Researcher: The target is a flavodoxin family protein from Bacteroidales. Its sequence is: MNKDLRKVVILLAHPNIKGSQANKALIDAVSDIEGVAVFNLYELSEDIAFNVDEWSKIISDASAVIYQFPFYWMSAPSLLKKWQDEVFTHLSKTPAVAGKPLMIVTTTGSEYDAYRSGGRNRFTTDELLRPYQGSAIHSGMAWQTPIVVYGMGTADAGKNIAEGANSYKQRIEMLINSSNAGNNW

The starting design is a 94-residue minibinder: MSEEELLKELKEKAEEVIKKLKKNPKVSKAEVYVDDKGNLIMKVRPKGKKIPLHLIKYVLRLLGDHGIRVKTMSFEDDEEGRKVARMKLTPEKK

Backbone model:
């Protein structure tokens, strides 16, 4: 692989990206930024198991990793978990991931206020994403504040997608510039 | 070297990669063109419905061997609804 291409690797876990309102728009907003490589796990042909050696090279060459997914049952779609179990297991605490930023980008049907203490979903998205944070810290990765785009089932969906896309672009540019400037990397 | 000369040289190198990709039994279509913003775009379509990771790795290696750096890579649907890997190309620099 081209070593200098992938400053940011986005692992997109969406089983139907073509039919997605939010995740498609978010990917379209960032896929043309120099240094971004997007891999939709559901659009790759893999055998029964992911190829650890090939993924190890991809992740090792990256300066930052992003998990992007729709929020399904307070978590990611199942194929991301399979990737973590099969691939991330072998990368944890190795030079392939050590010190590298990990950021989550996710989208919810419910509005922001539903994900509050006292809201109908009871817990903040930070609380619900804790297992990802825990695994990132345990592996030696640098956890980044998630981007959560709320309210796909509400009238605010379009506004929230536009704001989320702008935040996503800014964050990716910051991640790329940090790796170029050597800051925190 | 002028920007025009660099683009011509890059396009010639990319055309050589296309010729090699068309011989690969896992590739159904491969093309390179200049978009309306002046970017050199390569699209590679596998024979199946999904993109093999090793095909992406092979394409990137071929491009690197020809002095071509890939600025971006993503998946999209082509006009026939088939999955393609889309890459923006630039010359490799020291």
């Amino acid at each position: 692989m081209n070593k200098d291409l992938r400053k940011v690797v986005i692992l997109l876990a969406h089983p139907n990206i073509k039919g997605s309102q939010a995740n498609k728009a978010l990917i379209d907003a960032v896929s043309d930024i120099e240094g971004v490589a997007v891999f939709n796990l559901y659009e790759l042909s893999e055998d029964i198991a992911f190829n650890v050696d090939e993924w190890s090279k991809i992740i090792s060459d990256a300066s930052a990793v992003i998990y992007q997914f729709p929020f399904y049952w307070m978590s990611a779609p199942s194929l991301l978990k399979k990737w973590q179990d099969e691939v991330f297991t072998h990368l944890s605490k190795t030079p392939a991931v050590a010190g590298k930023p990990l950021m989550i980008v996710t989208t919810t049907g419910s509005e922001y206020d539903a994900y509050r203490s006292g809201g109908r979903n009871r817990f903040t998205t930070d609380e619900l994403l804790r297992p990802y944070q825990g695994s990132a810290i345990h592996s030696g990765m640098a956890w980044q504040t998630p981007i959560v785009v709320y309210g796909m089932g509400t009238a605010d969906a379009g506004k929230n997608i536009a704001e989320g896309a702008n935040s996503y672009k800014q964050r990716i540019e910051m991640l790329i510039n940090s790796s170029n400037a050597g800051n925190n990397w | 070297m002028s920007e025009e000369e660099l683009l011509k040289e890059l396009k010639e190198k990319a055309e050589e990669v296309i010729k090699k990709l068309k011989k690969n039994p896992k590739v159904s279509k491969a093309e390179v063109y200049v978009d309306d913003k002046g970017n050199l775009i390569m699209k590679v379509r596998p024979k199946g419905k999904k993109i093999p990771l090793h095909l992406i790795k092979y394409v990137l290696r071929l491009l690197g061997d020809h002095g071509i750096r890939v600025k971006t890579m993503s998946f999209e649907d082509d006009e026939e609804g088939r999955k393609v890997a889309r890459m923006k190309l630039t010359p490799e620099k020291k």

Where does it sit?

Modeller: Its third strand pairs with the target's backbone from G35 to V38, while its second helix and a nearby loop cover target F39, E43 to S45, W55 and I58. All structures and binding effects here come from computation, not experiment.

Researcher: What does L60I do? In helix 2, L60 has a backbone hydrogen bond to target N2.

Modeller: It is a predicted gain and becomes the running best. I60 has no steady partner, but binder L53 now meets target L44, and binder K88 trades its salt bridge with target D32 for a hydrogen bond to that residue's backbone. The benefit may be indirect.

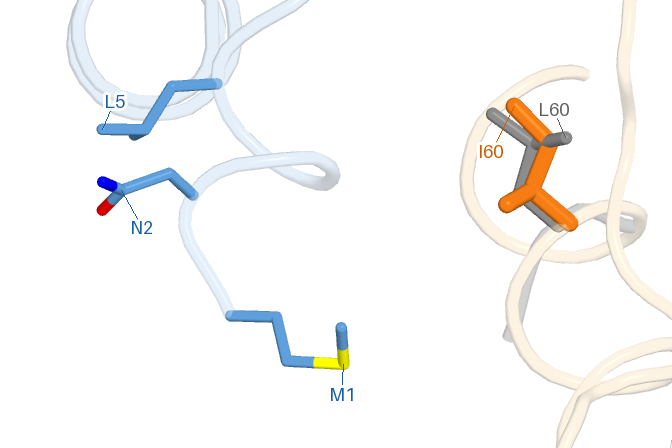
L60I, with the old side chain gray, the new one orange, and target M1, N2 and L5 blue. Each close-up shows one of several predicted models, with close polar atoms joined by dashes; only those that persist from model to model count as bonds in the text.

Researcher: In strand 3, R69 forms a salt bridge with target E34. What about R69V?

Modeller: Predicted affinity is about the same, so R69 stays. Valine rests against target L5, perhaps offsetting the lost charge pair.

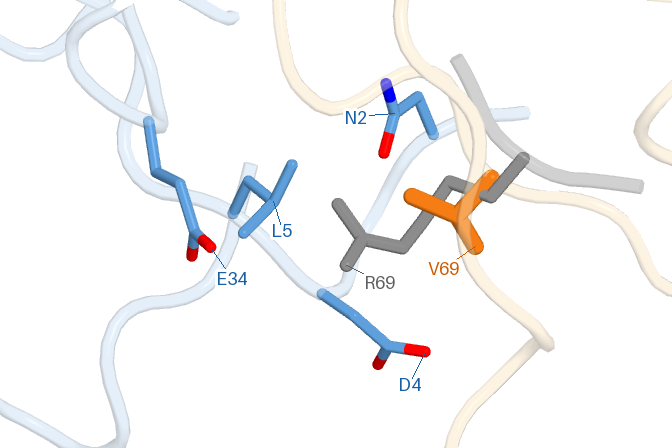
R69V beside target N2, D4, L5 and E34.

Researcher: And G81E, where the strand 4 glycine grazes target K18?

Modeller: This mutant is a poorer predicted binder and is dropped. E81 forms a salt bridge with K18, and binder K88 regains its bridge to target D32, so the contacts don't explain the loss. The backbone may need glycine's flexibility here.

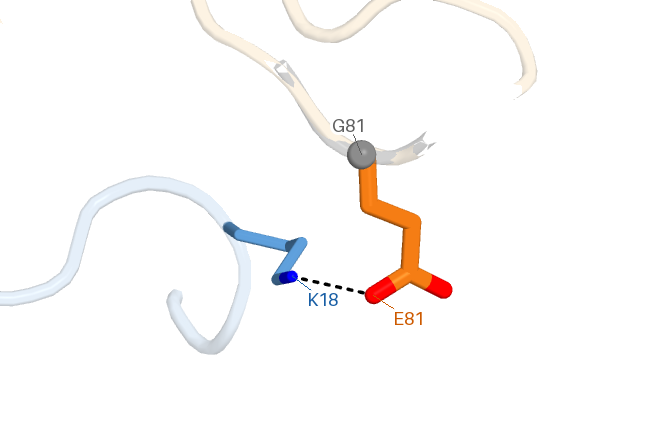
G81E with target K18.

Researcher: Loop residue I51 makes backbone hydrogen bonds with target E43 and S45, and L53 in helix 2 nestles among target F39, L44, E54, W55 and I58. How does I51V with L53A fare?

Modeller: It is a large predicted loss, and neither mutation is kept. No reliable bound arrangement emerges. Alanine probably leaves the hydrophobic patch unfilled, though its effect can't be separated from that of I51V.

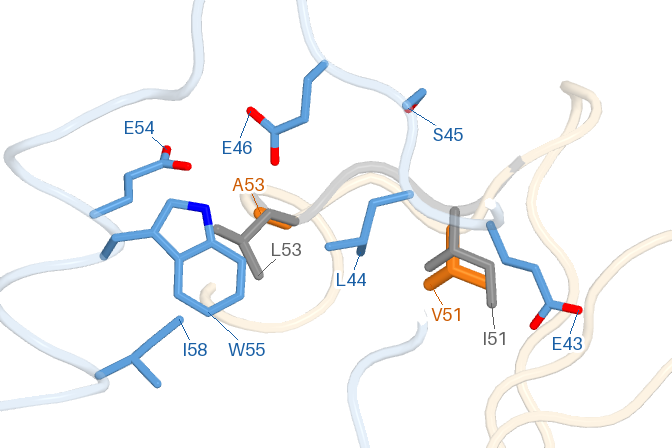
I51V and L53A laid onto the earlier design's pose, near target E43, L44, S45, W55 and I58.

Researcher: What of P52L with H54R? The loop's P52 brushes target S45, and H54 in helix 2 brushes target E54.

Modeller: Predicted affinity decreases sharply, so the running best stands. The mutant can't be placed with confidence. Proline may brace the loop, or arginine may fit poorly at the helix's start.

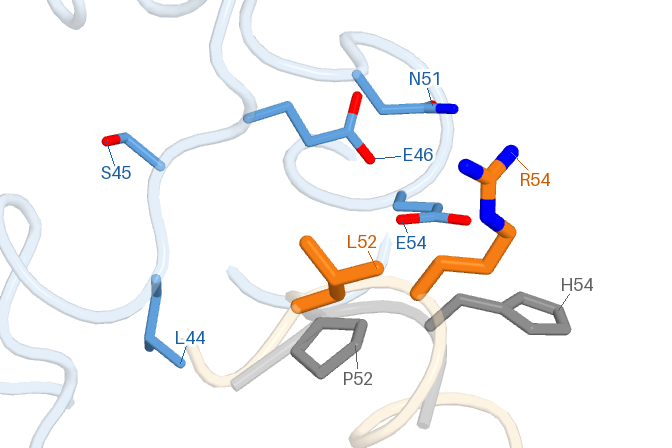
P52L and H54R with target L44, S45, E46, N51 and E54.

Researcher: Binder K57, in helix 2, lies against target E54 and hydrogen-bonds to its backbone, close to the target's own K57. What does K57V do?

Modeller: It is predicted to improve binding and is carried forward. Valine still touches E54, binder H54 gains a backbone hydrogen bond to that glutamate, and binder K88 returns to its salt bridge with target D32. Relieving repulsion between the lysines is a likely reason.

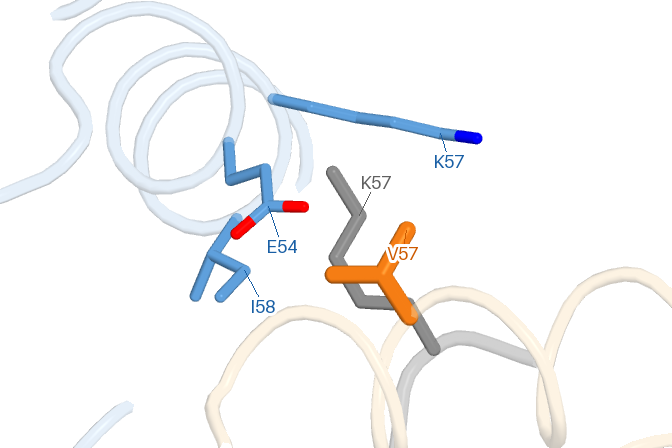
K57V beside target E54, K57 and I58.

Researcher: How about I60Y with K71V? I60 has no steady contact. K71, in strand 3, leans on target E34, forms a salt bridge with it, and pairs backbones with target G35.

Modeller: This is a better predicted binder and the new running best. V71 loses the salt bridge but keeps the other contacts and adds target L5, while Y60 just reaches target A37 and F39. Extra nonpolar contact and valine's preference for strands may help, but neither mutation can be credited alone.

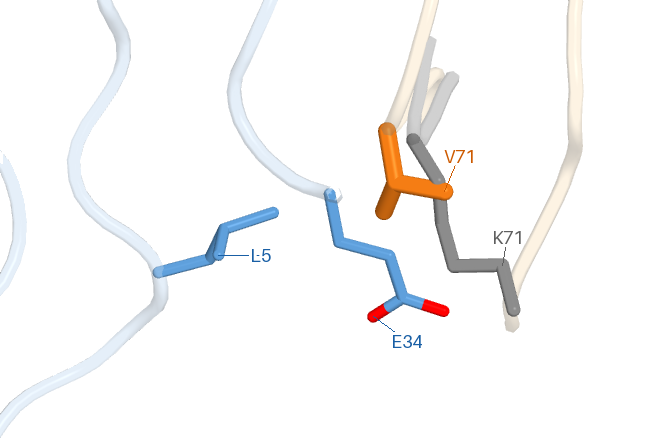
K71V with target L5 and E34.

Researcher: And K93Q, in the terminal loop, where lysine skims target K3 and D4?

Modeller: Predicted binding is essentially unchanged, and K93 stays. Glutamine skims target N2 and K3, and binder R69 gains a hydrogen bond to N2's backbone. This edge seems to contribute little.

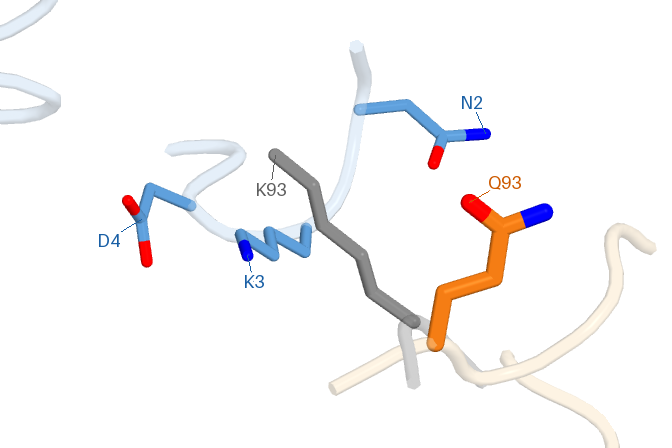
K93Q near target N2, K3 and D4.

Researcher: V57 now contacts target E54 and I58, and V71's side chain contacts target L5 and E34. What happens with V57F and V71A?

Modeller: Together they are predicted to impair binding, so both valines remain. F57 adds contact with target K57, A71 loses L5, and binder H54 loses its backbone hydrogen bond to E54. The ring may crowd the helix, alanine may be too small, or both.

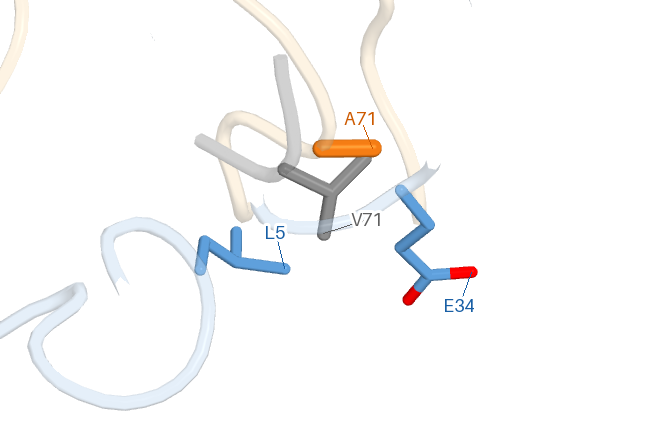
V71A with target L5 and E34.

Researcher: F75, in strand 3, sits against target F39, N40, E43 and L44. What about F75V?

Modeller: Predicted affinity decreases, and F75 is retained. Valine only grazes target V38 and E43. Binder K50 also loses its hydrogen bond to target Y42, and binder L53 loses target L44, suggesting that the large ring helps seat its neighbours.

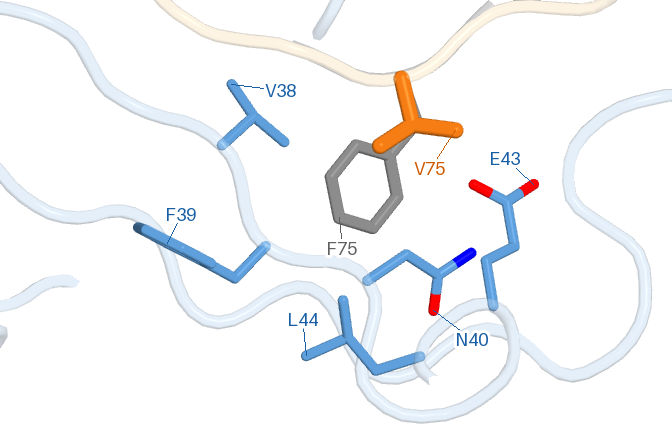
F75V among target V38, F39, N40, E43 and L44.

Researcher: In the loop, K50 bonds to target Y42's backbone and lies along E43, L44 and S45, while P52 lightly touches S45. How do K50E and P52N do together?

Modeller: They bring a large predicted loss and are discarded. No dependable complex is modelled. Glutamate may be repelled by target E43, and losing proline may loosen the loop. Both mutants that replace P52 fare badly, but each carries another mutation.

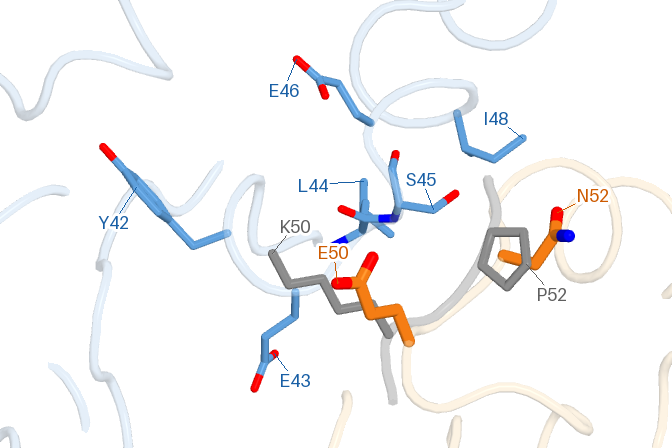
K50E and P52N near target Y42, E43, L44, S45 and E46.

Researcher: R61, in helix 2, puts a positive charge near target K57. What does R61Q do?

Modeller: It makes no appreciable difference to predicted affinity, so R61 stays. Glutamine finds no lasting partner. Any repulsion here appears to cost little.

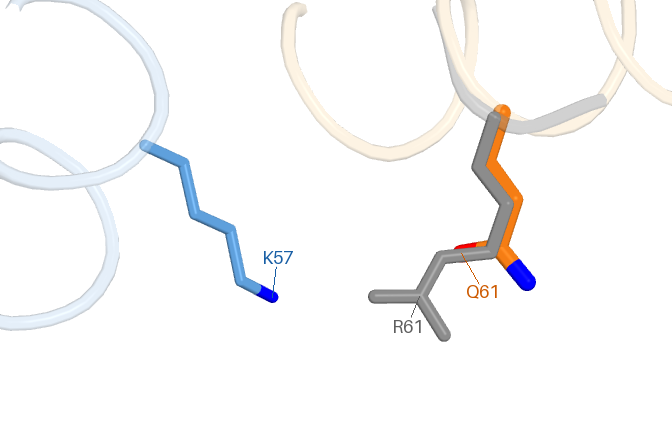
R61Q with target K57.

Researcher: And I51R, at the loop residue whose backbone bonds to target E43 and S45?

Modeller: That mutant is a far poorer predicted binder and is set aside. Its placement is uncertain. Although those bonds use the backbone, the side chain evidently matters, perhaps because a branched hydrophobic residue holds the loop in shape.

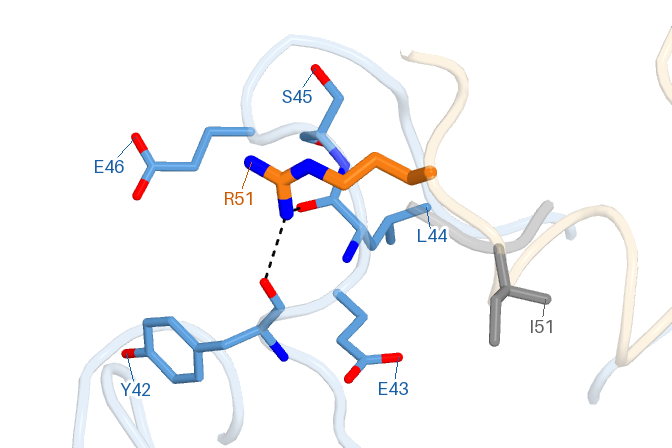
I51R beside target Y42, E43, L44, S45 and E46.

Researcher: What about K93E, reversing the charge that skims target K3 and D4?

Modeller: Predicted binding stays about level, and the running best is unchanged. Glutamate makes no steady contact, which, as with K93Q, suggests a peripheral position.

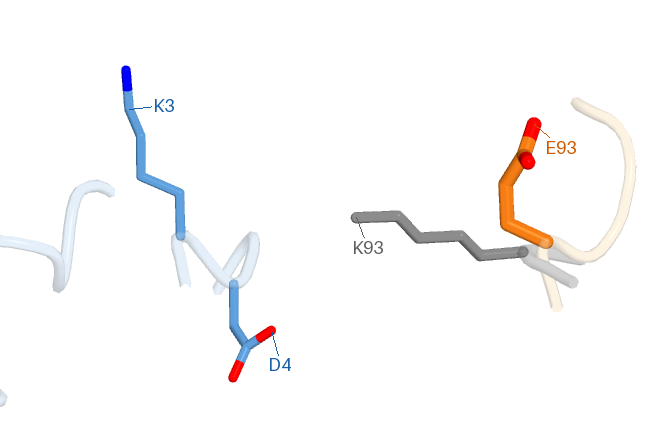
K93E near target K3 and D4.

Researcher: In strand 3, R69 now only brushes target D4 and L5. M73 pairs backbones with target V36 and V38 and rests on A37 and F39. What follows from R69M with M73R?

Modeller: They are predicted to impair binding severely, and neither is kept. No convincing bound structure results. The earlier tolerance of R69V casts suspicion on M73R, which would put a charge against a nonpolar surface, but this mutant doesn't isolate it.

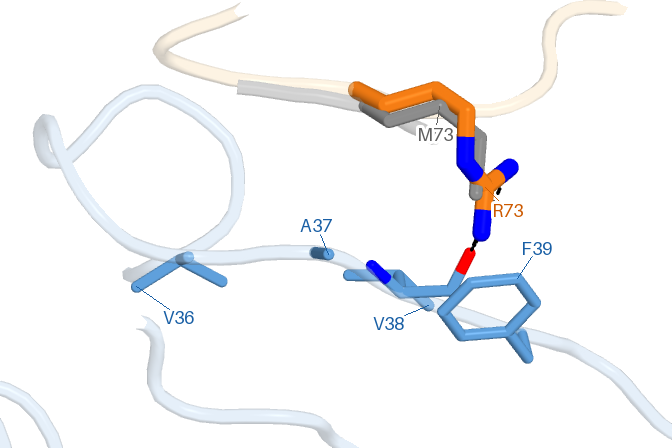
M73R with target V36, A37, V38 and F39.

Researcher: Which design is best overall?

Modeller: The one carrying K57V, L60Y and K71V relative to the start. It is a far better predicted binder, with a confidently modelled interface: MSEEELLKELKEKAEEVIKKLKKNPKVSKAEVYVDDKGNLIMKVRPKGKKIPLHLIVYVYRLLGDHGIRVVTMSFEDDEEGRKVARMKLTPEKK

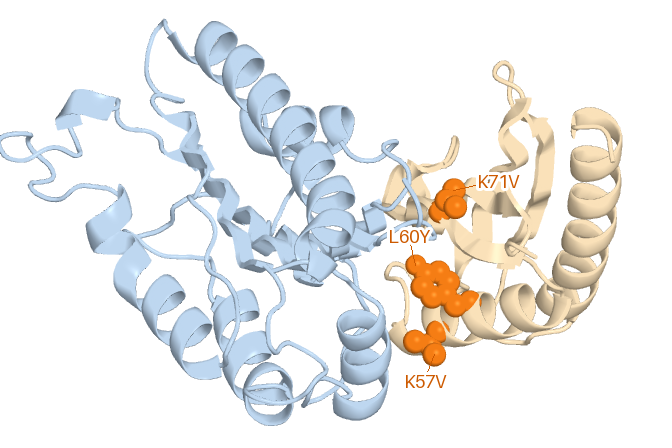
The whole final complex, with the target pale blue, the binder pale orange, and side chains that differ from the start as orange spheres.

Researcher: So what does this target want from a binder?

Modeller: The predictions favor a strand paired with target G35 to V38, with hydrophobic cover around target F39. On the binder, that means a large ring at 75 and, judging from paired mutations, probably methionine at 73, leucine at 53 and valine at 71. They also favor a compact, uncharged residue at 57 and an intact K50, I51 and P52 loop along target Y42 to S45. Salt bridges to target K18, D32, E34 and E43 line the rim, while binder positions 61, 69 and 93 tolerate the single mutations tried.

The predictions argue against shrinking the hydrophobic anchors, putting arginine at 51 or probably 73, and giving up G81 for an extra salt bridge.